# Nanobody mutations against a Streptomyces HNH-motif protein

The site on this Streptomyces protein, which carries an HNH endonuclease signature motif, mixes greasy side chains with charged, mostly basic ones across helices and loops. A binder must cover the greasy surface without stranding polar groups away from water. Every structure and outcome here is computed rather than measured.

Target: MSEPDYDFASDEPCGVHQRHTPKPSGTDLHHVWPKGMGGPDVAANKVPVCATGHQNIHRLLRALVATDGDVKPSFEKRFHPGEQKYARLGFERFKRGSL

Starting nanobody: QVQLQESGGGLVAAGGSLRLSCAASGNTSNLIIMGWYRQAPGKERELVASIMKFRPPYYADSVKGRFTISRDNAKNTVYLAMASLKPEDTAVYYCAAADIDDFDFDNYPLKNPKYWGQGTQVTVSS

Backbone model:
């Protein structure tokens, strides 16, 4: 069954970070497999993120692409675990060409 | 900050083959997609083929089965092998590329290139 990874219809927290205090007044819908890399524009490929999470996911994803997934652990560990999760999921979806 | 240098254009008889090369230099670590556009006299520039890291190539319908794009990721060089050339393939061929600085911008399959080469003429005689 193809279900959305996350549905942020209203009071959901940032999907990357557990909770924000205070709650962000708005979040970006991040394409996990980004549109610029051929990712589909569907709910199953979207997660709401705060601006910081969005930027950090992109930074780590750039490193994953540049190294073909062989990013130094010491560099990757600087990112929040949620950022690591979604950057790697995006990289894997990109490489295999499917959700 | 990225420079694209084409080579390999020229005159070739119909049915012949030609191989274009495009070398990228400068800040190339973020180049995710490279490809080829062409512009025939009096026509709009059109995407011919593109290749993204780790993904199968994209081809315009008019060149499928005749053209092959490939990429040397270590050298940031892209190649276009053109076979079974037709007079209608006559055009200026432009290397084009985009980096990953804006993942949210829909660039696939190379709709909005950030970088362009100067172009190389391909002329196919009948």
């Amino acid at each position: 069954m193809s279900e959305p990874d996350y549905d942020f219809a209203s009071d959901e927290p940032c999907g990357v970070h557990q909770r924000h205090t205070p709650k962000p007044s708005g979040t970006d819908l991040h394409h996990v497999w980004p549109k610029g890399m051929g990712g589909p524009d569907v709910a199953a490929n979207k997660v709401p993120v705060c601006a910081t999470g969005h930027q950090n996911i992109h930074r780590l994803l750039r490193a994953l692409v540049a190294t073909d997934g062989d990013v130094k652990p010491s560099f990757e560990k600087r990112f929040h675990p949620g950022e690591q999760k979604y950057a790697r999921l995006g990289f894997e979806r990109f490489k295999r060409g499917s959700l | 900050q990225v420079q694209l240098q084409e080579s390999g254009g020229g005159l070739v008889a119909a049915g012949g083959s030609l191989r274009l090369s495009c070398a990228a230099s400068g800040n190339t670590s973020n180049l995710i997609i490279m490809g080829w556009y062409r512009q025939a006299p009096g026509k709009e520039r059109e995407l011919v083929a593109s290749i993204m890291k780790f993904r199968p190539p994209y081809y315009a319908d008019s060149v499928k089965g005749r053209f092959t794009i490939s990429r040397d990721n270590a050298k940031n060089t892209v190649y276009l092998a053109m076979a079974s050339l037709k007079p209608e393939d006559t055009a200026v061929y432009y290397c084009a590329a985009a980096d990953i600085d804006d993942f949210d911008f829909d660039n696939y399959p190379l709709k909005n290139p950030k970088y362009w080469g100067q172009g190389t003429q391909v002329t196919v005689s009948s």

Numbering is sequential along each chain, with no antibody scheme. All mutations are in the binder. Initially, its CDR2 lies against target F94, while CDR3 meets the target's P34–G38 loop and H58–R62 helical stretch.

## R55→F/F105→W

With R55→F/F105→W present, the predicted hold on the target loosens sharply. Originally, R55 in CDR2 touches target F94 and hydrogen-bonds to the target's K95 backbone, while F105 in CDR3 bonds backbone to backbone with target G36. The variant has no reliable pose, and the mutations' effects cannot be separated.

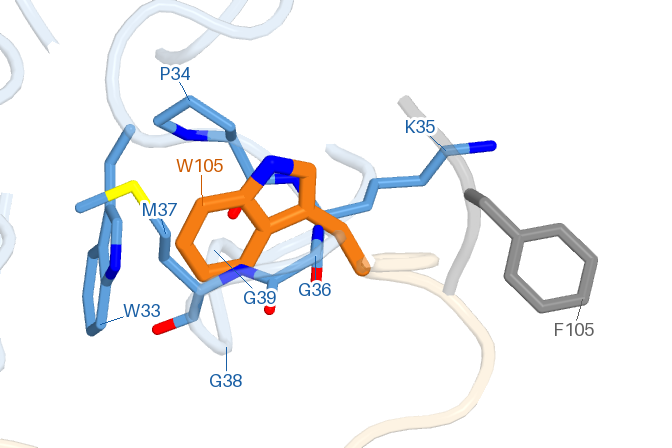
F105→W overlaid on the earlier pose near target W33–G39, with the old side chain gray, the new one orange and the target blue. Only one of the repeated predictions is pictured each time, with dashes for its possible hydrogen bonds; the description keeps to bonds found in a majority of the models.

## K53→F/F103→M

The model suggests that K53→F/F103→M greatly weakens binding. K53 in CDR2 only grazes the target, but F103 in CDR3 fills a pocket formed by target P34, M37, H58, L61 and R62. Flexible methionine may fill it less well than a ring, though no dependable pose emerges to show this.

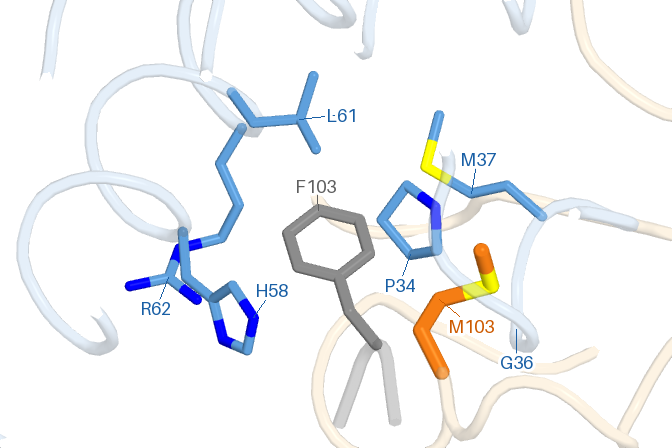
F103→M overlaid on the earlier pose among target P34, M37, H58, L61 and R62.

## F105→L

The F105→L variant is predicted to bind about as well as the starting design, which stays. Leucine keeps the backbone bond to target G36, so the ring seems dispensable in this pose.

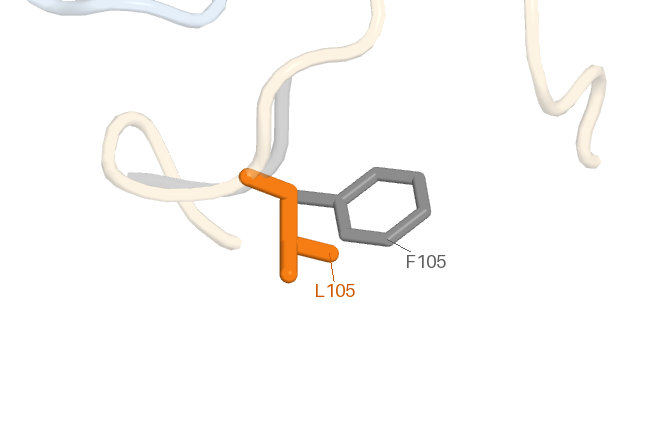
F105→L, with no target residue near enough to draw.

## D101→W

Provided D101→W is present, the predicted hold tightens, making this the best design so far. In CDR3, aspartate merely brushes target R62, whereas tryptophan lies against target R62 and A63. Its broad ring plausibly suits arginine's long, flat-ended side chain.

The interface also rearranges. Binder K53 and R55 gain hydrogen bonds to the backbones of target V65 and F94, respectively, and binder I32 leaves target M37. Binder F103 gives up target P34 and its bond to G36, and binder F105 now occupies the pocket.

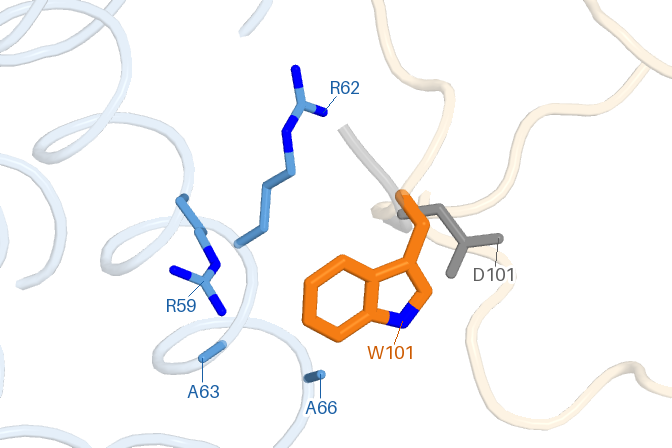
D101→W beside target R59, R62, A63 and A66, with the old binder overlaid on the new pose.

## R55→Y

Modeling suggests that R55→Y binds far more weakly than the best design so far. Arginine both touches target F94 and bonds to its backbone, and with tyrosine the pose becomes uncertain. A rigid ring probably cannot match arginine's reach and hydrogen bonding.

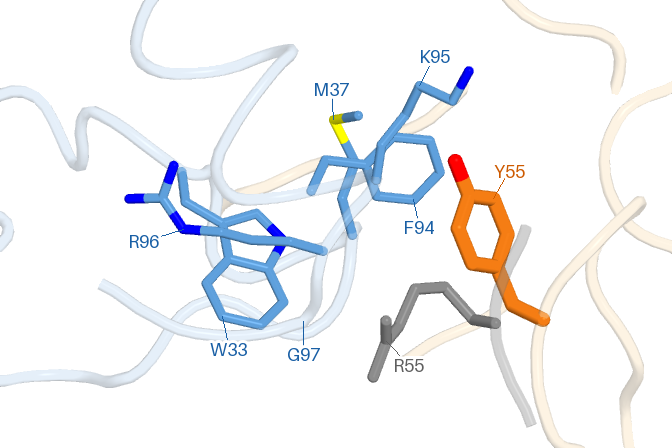
R55→Y overlaid on the earlier pose near target W33, M37 and F94–G97.

## W101→E/N107→L

The W101→E/N107→L variant is the weaker predicted binder. Glutamate only skims target R62 and loses A63, while L107 in CDR3 moves closer to target G36 than asparagine does. Binder F103 returns to the pocket, and binder R55 loses its bond to target F94. Alongside D101→W, this suggests that covering the arginine matters more than offering it an opposite charge.

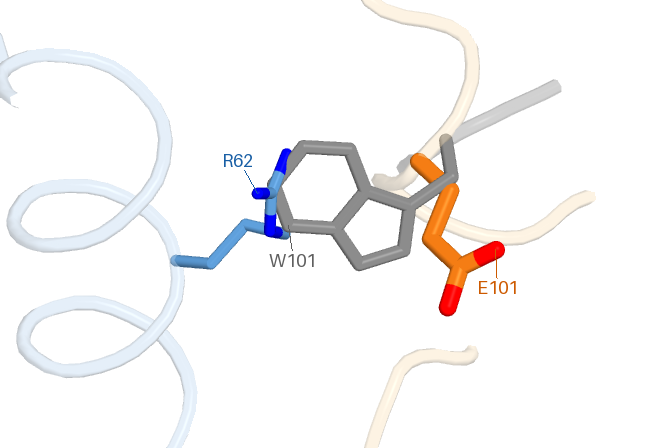
W101→E beside target R62, with the old binder overlaid on the new pose.

## R55→E/I100→L

With R55→E/I100→L, the computed hold loosens drastically and no credible pose remains. Glutamate cannot donate arginine's hydrogen bond to the target's F94 backbone. I100 in CDR3 nestles against target R62 and V65, its backbone bonded to R62, and leucine branches differently. Either mutation could be responsible.

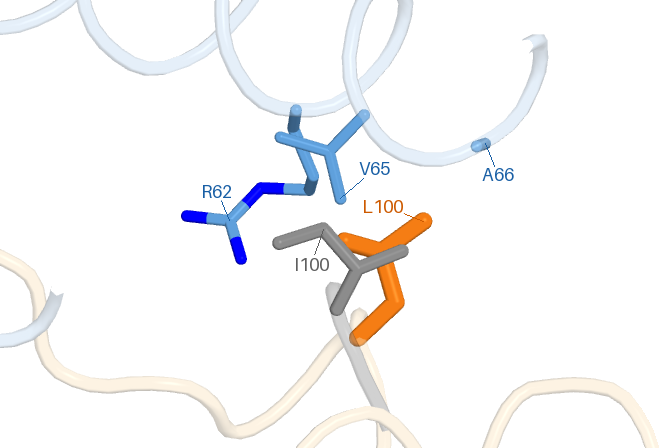
I100→L near target R62, V65 and A66.

## I100→Y

The model suggests that I100→Y weakens binding severely. The variant finds no trustworthy pose, perhaps because the space by target R62 and V65 is fitted to isoleucine's compact shape.

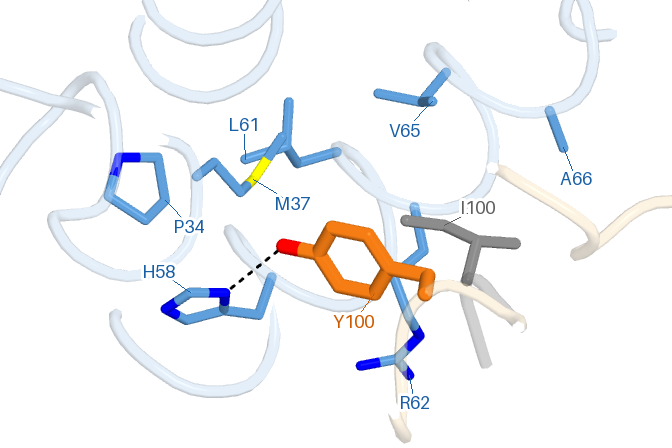
I100→Y near target P34, M37, H58, L61, R62, V65 and A66.

## I32→K/D104→S

The I32→K/D104→S variant is predicted to be much weaker than the best design so far. I32 in CDR1 lightly touches target V65 and F94, and D104 in CDR3 grazes target G36. Such faint contacts do not explain why the pose becomes unreliable, although adding positive charge and removing negative charge may suit this basic site poorly.

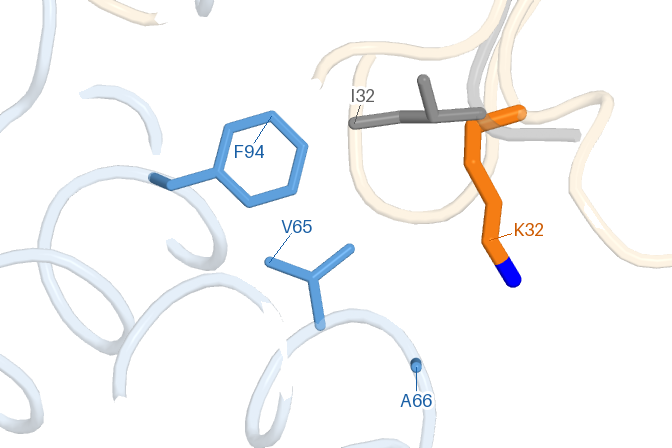
I32→K near target V65, A66 and F94.

## F105→E/P109→H

Once F105→E/P109→H is present, the predicted hold loosens. F105 fills the pocket and bonds to the backbones of target K35 and G36, whereas glutamate only brushes those residues. Position 109 has no consistent target contact either way. Binder F103 and I32 regain starting contacts, and binder R55 loses its bond to target F94.

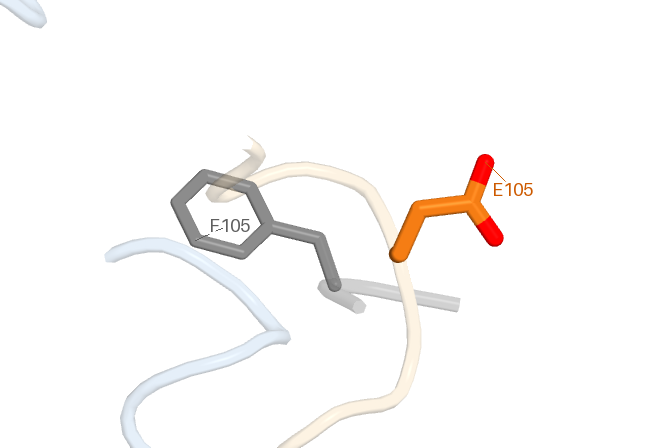
F105→E with the old binder overlaid on the new pose and no target residue in drawing range.

## F105→D

Modeling indicates that F105→D loosens binding. Aspartate keeps the backbone bond to target G36 but abandons the pocket, and binder F103, I32 and R55 shift as in the previous variant. Burying a charge between target M37 and L61 is probably too costly.

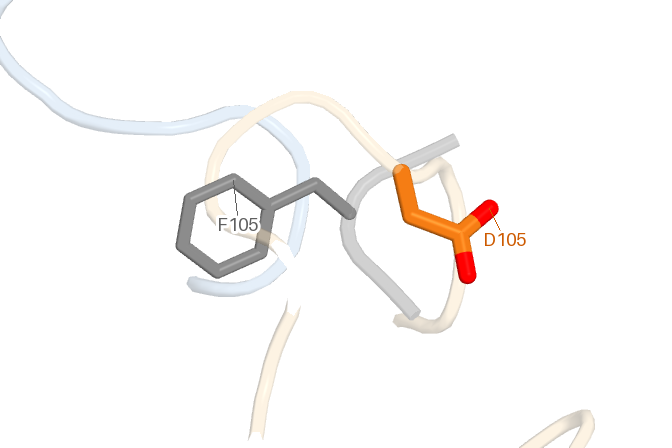
F105→D with the old binder overlaid on the new pose and no target residue nearby.

## F105→R

The F105→R variant is also a weaker predicted binder, retaining only the bond to target G36 at this position. Either charge brings the same retreat toward the starting arrangement. F105→L, by contrast, is tolerated before D101→W, so this side chain seems to matter once it occupies the pocket.

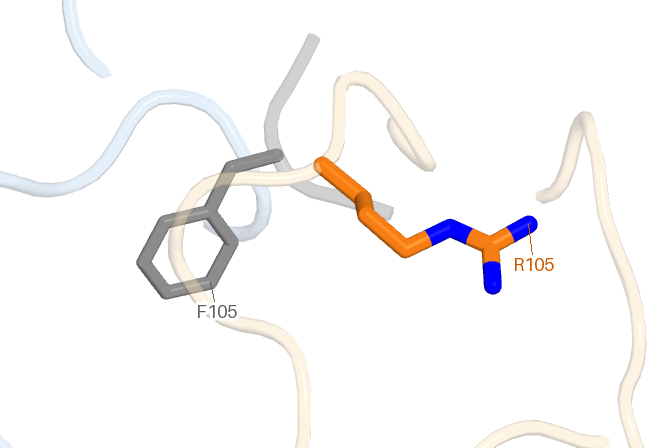
F105→R with the old binder overlaid on the new pose and no target residue close enough to show.

## R55→I

With R55→I, the modeled hold loosens. Isoleucine leaves target F94 and just reaches target W33, M37 and G38, while binder K53 loses its bond to target V65. Greasy surface alone apparently cannot replace a long hydrogen-bond donor.

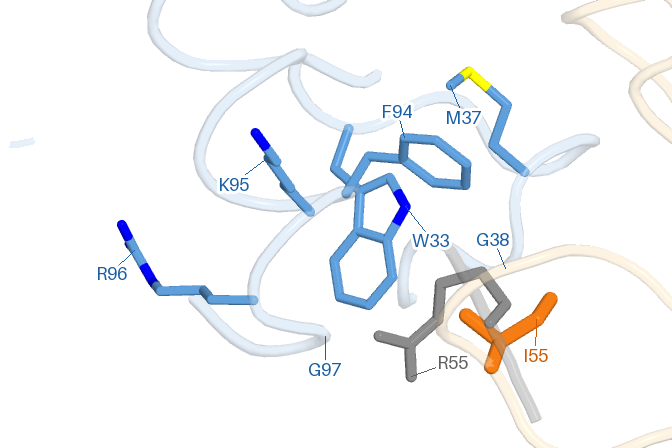
R55→I near target W33, M37, G38 and F94–G97.

## Y58→D/D106→E

The model suggests that Y58→D/D106→E tightens binding, and both mutations enter the best design so far. Binder position 58, in CDR2, makes no lasting target contact before or after. In CDR3, D106 grazes target K35, and the longer glutamate also brushes target G36, H54 and H58. Extra negative charge or reach may help, but these light contacts do not establish a cause.

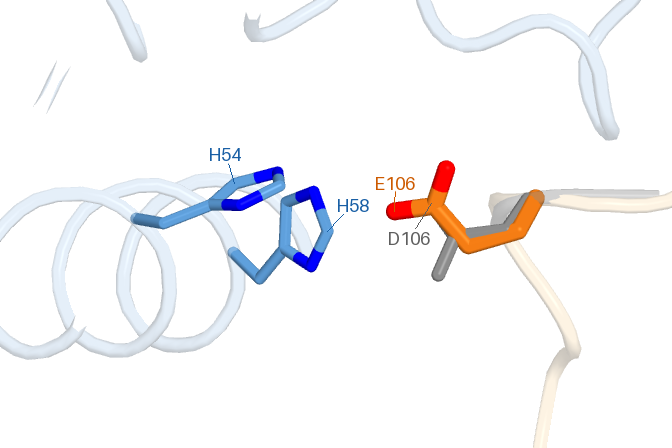
D106→E near target H54 and H58.

## I100→W/F105→Q

The I100→W/F105→Q variant is by far the weaker predicted binder. Tryptophan keeps target R62 and V65 and adds M37, but loses the backbone bond to R62. Glutamine leaves the pocket for target K35, and binder W101 loses target A63. Binder F103 and Y108 gain loop contacts, evidently too little to offset the combined disruption.

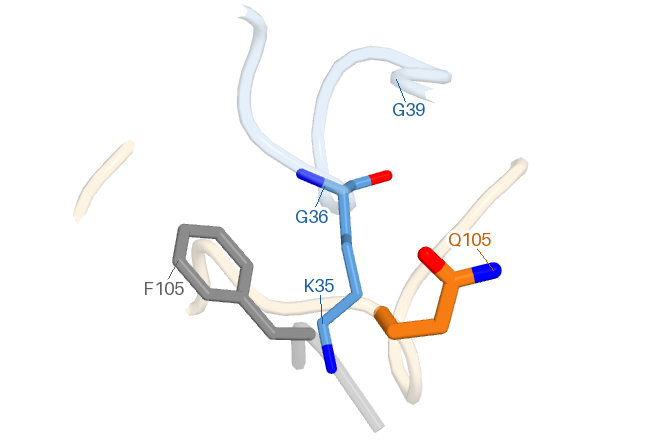
F105→Q near target K35, G36 and G39, with the old binder overlaid on the new pose.

## K53→G/F54→G

Provided K53→G/F54→G is present, the predicted hold slackens greatly. K53's bond to the target's V65 backbone disappears, as does F54's seat among target V65, D68, F94 and K95. Binder R55 loses a bond to target K95, and binder W101 loses target A63. The glycines remove contact surface and probably make CDR2 floppier.

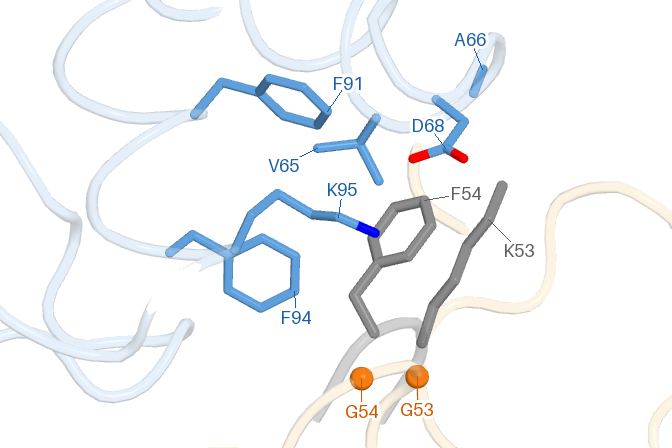
K53→G and F54→G near target V65, A66, D68, F91, F94 and K95.

## D102→E

Modeling suggests that D102→E leaves binding about unchanged, and it is not kept. Either acid at this CDR3 position only skims target R62, so the extra length seems to add little.

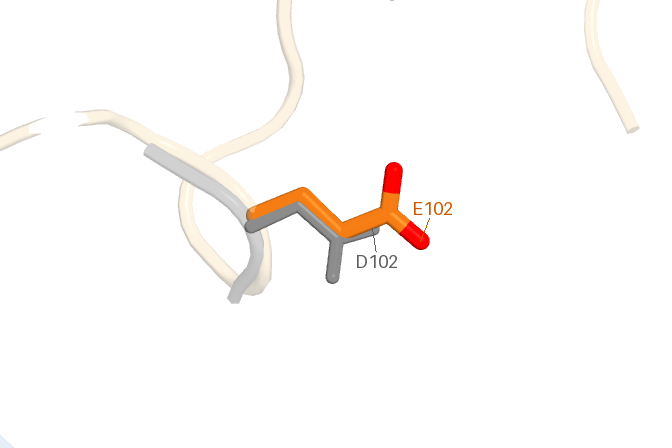
D102→E, with no target residue within drawing distance.

## I32→L/Y108→F

The I32→L/Y108→F variant is predicted to be stronger than the best design so far, and both mutations stay. I32 rests against target V65, whereas leucine touches V65 and F94 only lightly. In CDR3, Y108 grazes target K35 and G36, and phenylalanine only G36. Binder K53 gains a bond to the target's A66 backbone, while binder F105 loses its bond to target K35. The benefit may be indirect, and neither mutation can be credited alone.

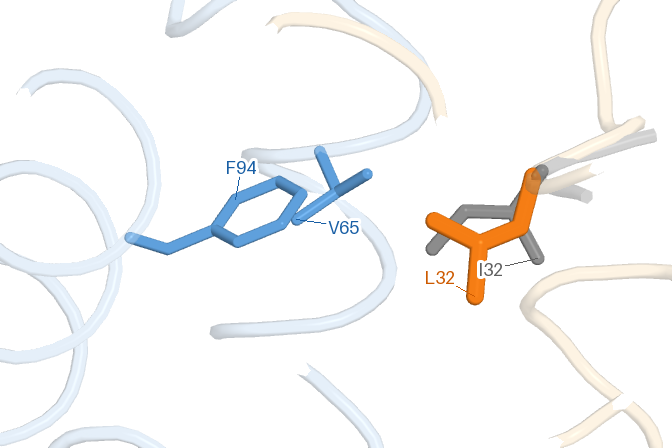
I32→L beside target V65 and F94.

## The resulting design

The best design overall carries I32→L/Y58→D/D101→W/D106→E/Y108→F. It is predicted to bind far better than the start, with a confidently modeled interface.

Final sequence: QVQLQESGGGLVAAGGSLRLSCAASGNTSNLLIMGWYRQAPGKERELVASIMKFRPPDYADSVKGRFTISRDNAKNTVYLAMASLKPEDTAVYYCAAADIWDFDFENFPLKNPKYWGQGTQVTVSS

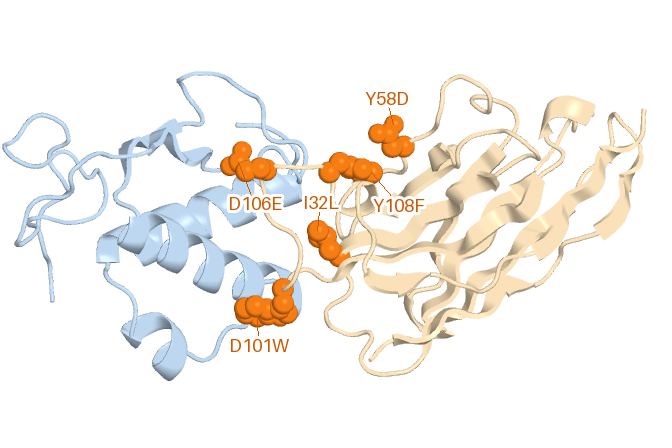
The final complex, with the target pale blue, the binder pale orange and side chains that differ from the start as orange spheres.

## What this target wants

In CDR3, the predictions favor a hydrophobic ring at binder 105 for the pocket of target P34, M37, H58, L61 and R62, with a backbone bond to target G36. They also favor compact isoleucine at 100 against target R62 and V65, and broad tryptophan at 101 over target R62 and A63. Binder F103 covers target G36 and M37.

In CDR2, they favor long hydrogen-bond donors around a ring. Binder K53 reaches the backbone of target V65 and A66, binder F54 sits among target V65, D68, F94 and K95, and binder R55 lies against target F94. Binder M52 bridges target M37 and F94.

The predictions argue against replacing R55, enlarging I100, putting a charge at 105 or stripping 53 and 54 to glycine. Acidic side chains appear better suited to the rim of the interface than to positions that cover the helix or fill the pocket.